The target is MraZ, a transcriptional regulator from Burkholderia orbicola.

Target sequence: MFQGASALTLDAKGRMSVPSRYREALQGQAEGRVTVTKHPDGCLLLFPRPEWEVFRAKIAALPMDAHWWRRIFLGNAMDVDLDSAGRILVSPELRMAAGLEKEVMLLGMGSHFELWDSQTYNAKEQAAMAQGMPDALKNFTF

The starting design is an 85-residue minibinder: SNDGLSLYQIMKMMYEEVKKAKTVKEIKKIGDAYIKKYPKLKSFKLHFNLMVRLQSIDDIKEAIENQVAVDKEEDEAEKAKEEQQ

Here is the predicted structure of the unmutated complex.
């Protein structure tokens, strides 16, 4: 459903304008409701509310030895809504957690998005490309 | 060079050229020229390069239009702060 990368700018209050190509889907499928949480890789996860409910159930069902991951994903979750101008507010706490400055990247990841600081994203992408394909994918056919 | 132009003014000038472009290659040429000419755009260079590498023409134009809007708000806030002095 959601795919592709968008370079976006946060304003001084931490609002970002959601790309036009996603607004119809968010309004139609989620009534403009989004949940934002941390990802341990150093970005934020943004879910349309119905997809958040699916993800939340998966996380809640993890074994007891995964309880720190439940804290990371569920304990940091914040519900936000698209405003009338199509913007989402990212709280100061979540911006700090992901190291977000003014320039950010929004990645469509199928059912949800990742939101990265642009400098961090570029550095991590280059490092991943330099490491080559992980062993788990060596038998993958394109 | 920067002859007293604000970041907003420079970004708006660039956007007026970018919105007329018909290819990503044209957008890249415009943006590279502005980044080279205006030191205030040095911090924008990486972000611009990501835009042109990853996005469609229409998405790049929208992203730069949004950048102009953010820079306008920052410029207005800076002017209001100067009036307090």
């Amino acid at each position: 459903m959601f795919q592709g990368a968008s370079a976006l700018t946060l304003d001084a209050k931490g609002r970002m304008s959601v790309p036009s190509r996603y607004r119809e889907a968010l309004q139609g499928q989620a009534e403009g409701r989004v949940t934002v949480t941390k990802h341990p890789d150093g970005c934020l996860l943004l879910f349309p509310r119905p997809e958040w409910e699916v993800f939340r159930a998966k996380i809640a069902a993890l074994p007891m030895d995964a309880h720190w991951w439940r804290r990371i994903f569920l304990g940091n979750a914040m519900d936000v809504d698209l405003d009338s101008a199509g913007r989402i507010l990212v709280s100061p706490e979540l911006r700090m957690a992901a190291g977000l400055e003014k320039e950010v990247m929004l990645l469509g990841m199928g059912s949800h998005f990742e939101l990265w600081d642009s400098q961090t994203y570029n550095a991590k992408e280059q490092a991943a490309m330099a490491q080559g394909m992980p062993d788990a994918l060596k038998n993958f056919t394109f | 060079s920067n002859d007293g132009l604000s970041l907003y003014q420079i970004m708006k000038m660039m956007y007026e050229e970018v919105k007329k472009a018909k290819t990503v290659k044209e957008i890249k040429k415009i943006g590279d020229a502005y980044i080279k000419k205006y030191p205030k755009l040095k911090s924008f260079k990486l972000h611009f390069n990501l835009m042109v590498r990853l996005q469609s023409i229409d998405d790049i134009k929208e992203a730069i239009e949004n950048q102009v809007a953010v820079d306008k708000e920052e410029d207005e806030a800076e002017k209001a702060k100067e009036e307090q002095q």

The site on MraZ centres on strand residues A5 to T9 and E103 to M105, bordered by charged residues including D11, R15, R21 and K102. All structures and outcomes here come from comparing computed models, with nothing measured. Each step edits the baseline, the best binder so far.

## Step 1: Q55E

Binder loop residue Q55 rests on target S6 and hydrogen-bonds to the A7 backbone. If only predicted improvements are worth making, does Q55E qualify?

Result: It doesn't; predicted binding is flat, and the baseline stays. Glutamate keeps both contacts and adds target A5, so it probably fills the same role.

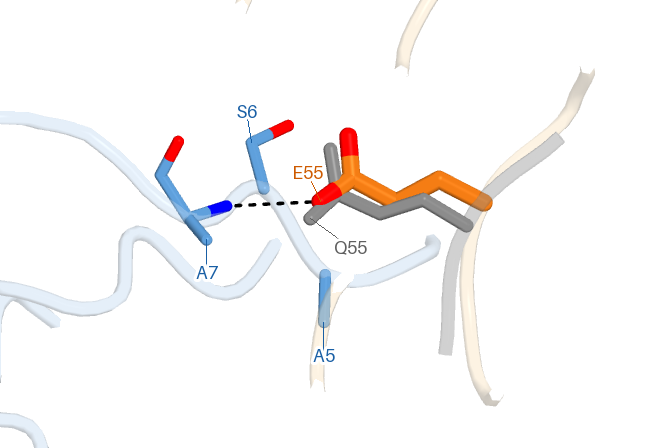
Q55E beside target A5, S6 and A7, with the old side chain gray, the new one orange and target residues blue. Dashes in these pictures mark polar contacts in a single prediction; the text goes by what most predictions agree on, which may be fewer bonds.

## Step 2: L50N

L50, in binder helix 3, lies against target M105. Is L50N expected to increase affinity?

Result: Yes, an increase is expected, and L50N joins the baseline. Asparagine still meets M105, while binder H47 gains a hydrogen bond to target T9. The smaller, polar residue may let the helix settle more favorably.

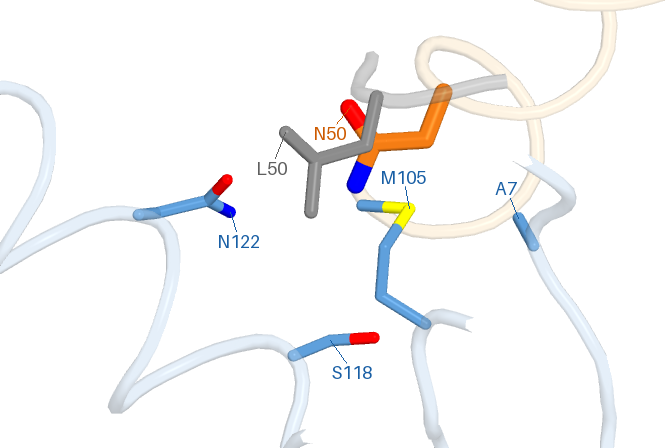
L50N with target A7, M105, S118 and N122.

## Step 3: H47N + V70H

Binder H47, in helix 3, touches target A7, L8 and E103 and hydrogen-bonds to T9 and the L8 backbone. Binder V70, in helix 4, touches target T9 and D11. Would H47N + V70H be predicted to bind less well than the baseline?

Result: No, about as well in the model, and neither edit is kept. N47 preserves both hydrogen bonds and H70 keeps valine's partners. New contacts around binder positions 46 and 47 may offset lost salt bridges to target R15 and K102.

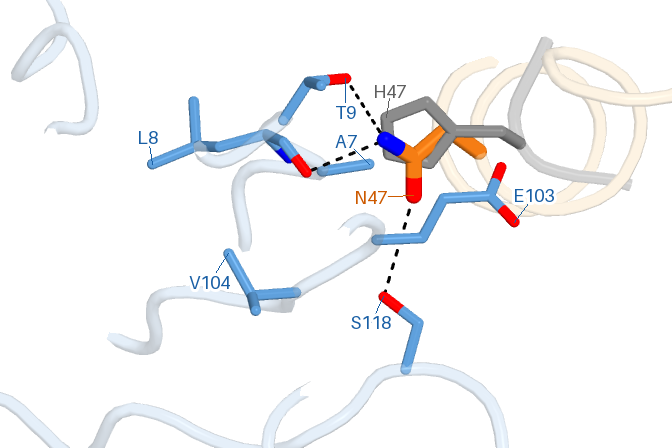
H47N with target A7, L8, T9, E103 and S118.

## Step 4: V70L + E73N

In binder helix 4, V70 touches target T9 and D11, while E73 forms a salt bridge with target R15 near the like-charged D11. Does V70L + E73N qualify as a predicted improvement?

Result: It doesn't; predicted binding falls sharply. L70 keeps the same partners, but N73 makes no lasting contact. The binder also loses its bond to the target L8 backbone and the D71 bridge to target K102. These polar losses probably matter, though neither edit is isolated.

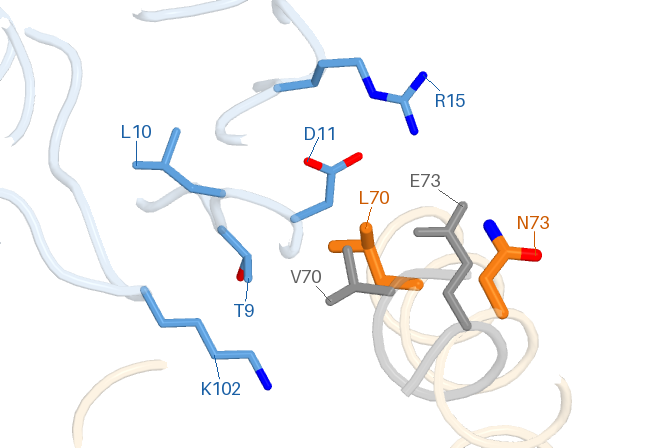
V70L + E73N with target T9, D11, R15 and K102.

## Step 5: S43R

S43, in binder helix 3, only grazes target E103. Is S43R expected to raise affinity?

Result: No; essentially no change is expected, and the edit is dropped. Arginine also just brushes E103, apparently poorly placed for a salt bridge.

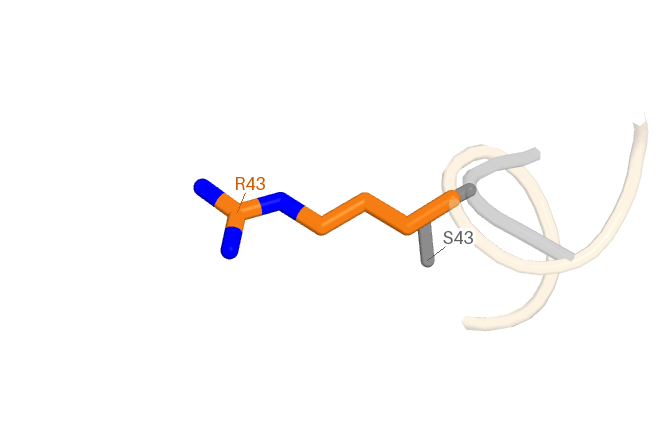
S43R, with no target residue near enough to draw.

## Step 6: H47G + D71E

Binder H47 hydrogen-bonds to target L8 and T9, and D71 in helix 4 pairs with target K102. Would H47G + D71E weaken modelled binding?

Result: Yes, it is predicted to bind less well. E71 keeps the salt bridge, whereas G47 scarcely reaches target A7 and E103. Losing histidine's packing and hydrogen bonds is the likelier cause, though the edits are not separated.

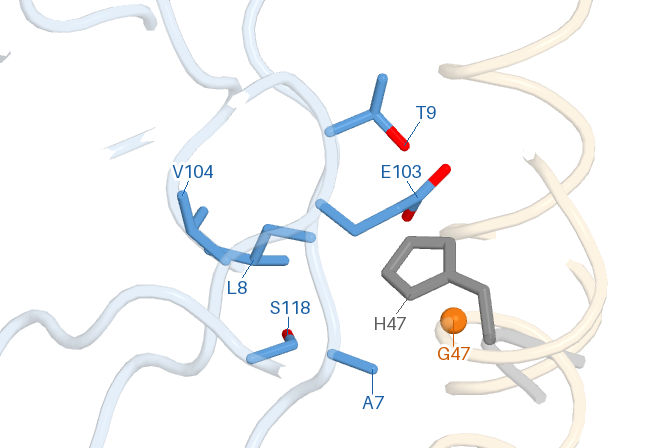
H47G with target A7, L8, T9 and E103.

## Step 7: E73W

Binder E73 pairs with target R15 but sits near the negative target residue D11. With room only for predicted gains, does E73W make the cut?

Result: It doesn't; predicted binding goes down. Tryptophan leans on target A12, but the R15 bridge disappears, as does binder D71's bridge to target K102. Charge pairing seems worth more here than added bulk or relief from repulsion.

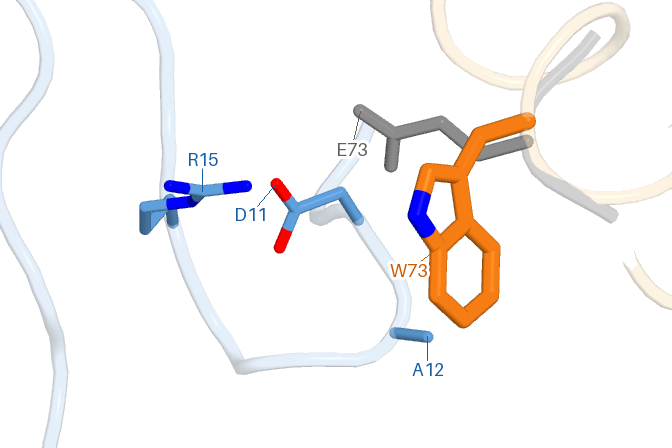
E73W with target D11, A12 and R15.

## Step 8: Q55L + D59Y

Binder Q55 touches target S6 and bonds to the A7 backbone, while D59 in helix 4 forms a salt bridge with target R21. Is Q55L + D59Y expected to increase affinity?

Result: No; a large decrease is expected. The binder cannot be placed reliably, so contacts cannot explain the result. Leucine's side chain cannot hydrogen-bond and tyrosine lacks a negative charge, so either could contribute.

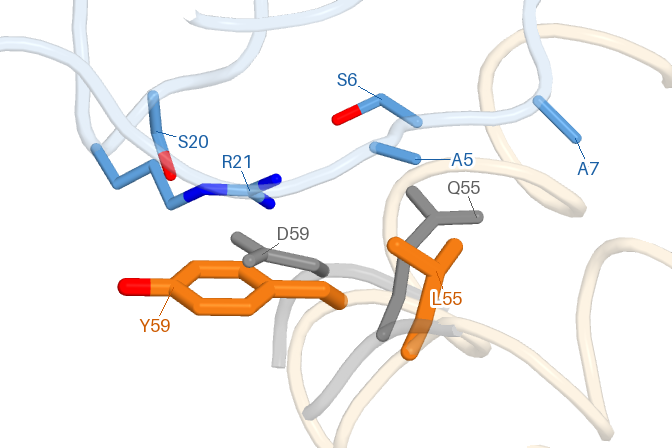
Q55L + D59Y with target S6, A7, S20 and R21.

## Step 9: L46Q + Q67K

L46 in binder helix 3 skims target N122, and Q67 in helix 4 touches and hydrogen-bonds to target T9. Would L46Q + Q67K be predicted to bind less well than the baseline?

Result: No, it is predicted to bind better, and both edits carry forward. Q46 settles against target N122, to which binder N50 now hydrogen-bonds, and binder H47 trades its bond to target T9 for one to S118. K67 hardly reaches T9. A closer polar fit along the target helix may outweigh the losses at T9.

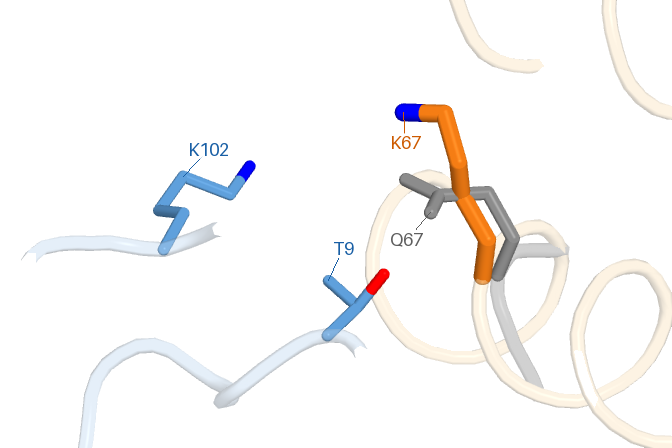
Q67K with target T9 and K102.

## Step 10: K42P + L54N

K42 in binder helix 3 has no stable target contact, while loop residue L54 rests on target A5. Does K42P + L54N qualify as a predicted gain?

Result: It doesn't; predicted binding drops. Neither new residue holds a contact, and binder Q55 loses its bond to the target A7 backbone. Proline may distort the helix, but its effect is not isolated.

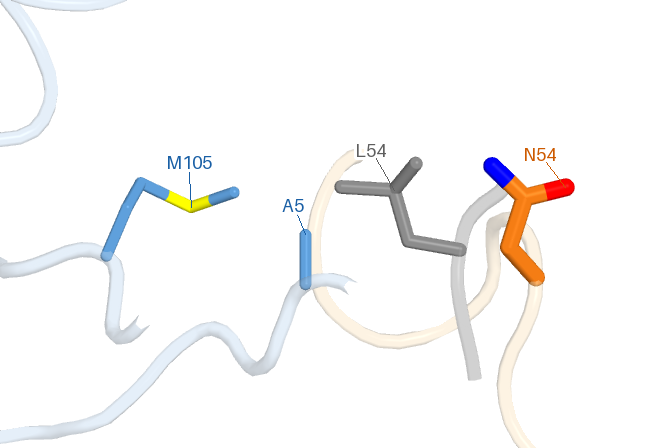
L54N with target A5 and M105.

## Step 11: L54N + A80E

Binder L54 touches target A5, while A80 in helix 4 has no lasting target partner. Is L54N + A80E expected to raise affinity?

Result: No; affinity is expected to stay about level, and the baseline holds. N54 keeps the A5 contact and E80 finds no partner, suggesting that the loop can accommodate asparagine.

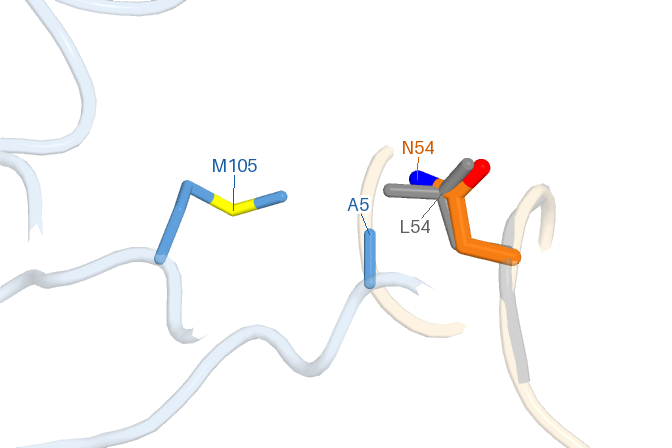
L54N beside target A5 and M105.

## Step 12: M51R

M51, in binder helix 3, lies against target A7. Would M51R weaken modelled binding?

Result: Yes, it is predicted to bind far less well. Arginine keeps the A7 contact, hydrogen-bonds to target T9 and pairs with target E103. However, binder H47 loses its contact with target A7 and its bonds to L8 and S118. Arginine probably disrupts a more valuable neighbor.

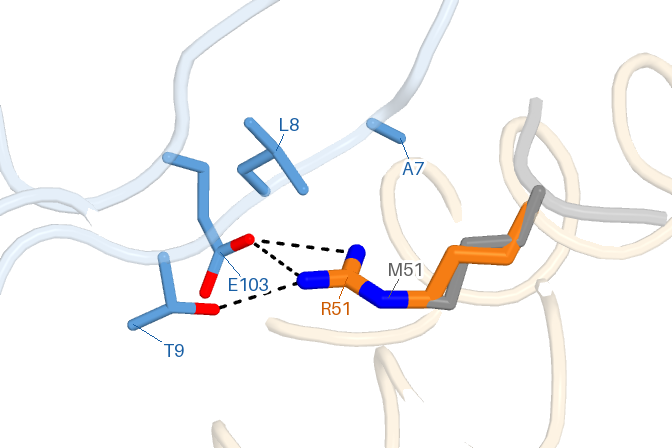
M51R with target A7, L8, T9 and E103.

## Step 13: P39S + L54N

P39 in binder helix 3 makes no persistent target contact, and L54 touches target A5. If only predicted improvements are kept, does P39S + L54N qualify?

Result: It qualifies; predicted binding goes up, and both edits enter the baseline. N54 now touches target S6 and A7 and bonds to the A7 backbone, while binder Q55 bonds to the target Q3 backbone. Since L54N brings no gain in its other pairings, replacing proline may help the loop adopt this arrangement.

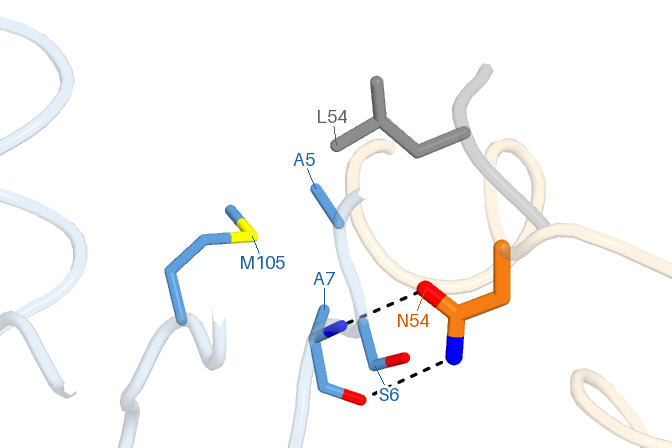
L54N with target A5, S6, A7 and M105.

## Step 14: H47I + Q55E

Binder H47 hydrogen-bonds to target L8 and T9. Binder Q55 bonds to target Q3 and Y22 and touches G4 and R21. Is H47I + Q55E expected to increase affinity?

Result: No; a decrease is expected. I47 touches only target E103, E55 disengages, and the binder shifts, losing N54's bond to target A7. Isoleucine's inability to replace histidine's hydrogen bonds may contribute, as may the new charge in the rearranged loop.

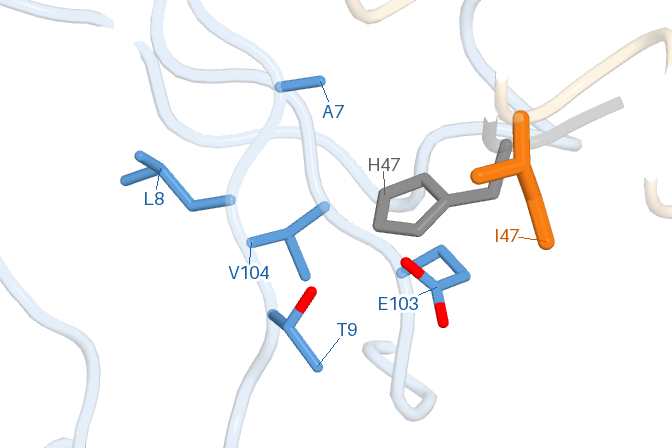
H47I with target A7, L8, T9 and E103.

## What MraZ wants from a binder

The best design carries P39S + L46Q + L50N + L54N + Q67K. It has a confidently modelled interface and is predicted to bind far better than the start.

Final sequence: SNDGLSLYQIMKMMYEEVKKAKTVKEIKKIGDAYIKKYSKLKSFKQHFNNMVRNQSIDDIKEAIENKVAVDKEEDEAEKAKEEQQ

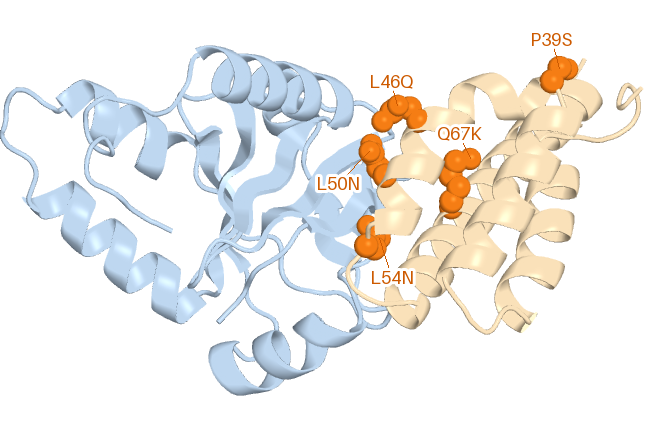
The final complex, with the target pale blue, the binder pale orange and changed side chains as orange spheres.

The predictions favor polar side chains that hydrogen-bond to the target's exposed backbone: histidine or asparagine at binder position 47 for target L8, asparagine at 54 (alongside P39S) for target A7, and glutamine at 55 for target Q3. They also favor binder N50 against target M105, and L46Q + Q67K as a pair.

Along helix 4, the favored design keeps acidic D59, E62, E73 and E74 opposite target R21, R23, R15 and K102, respectively, with V70 against target T9 and D11.

The predictions argue against arginine at binder position 51 and against removing the charge at 73. On the weaker evidence of paired edits, they also disfavor glycine or isoleucine at 47, proline at 42, and Q55L + D59Y.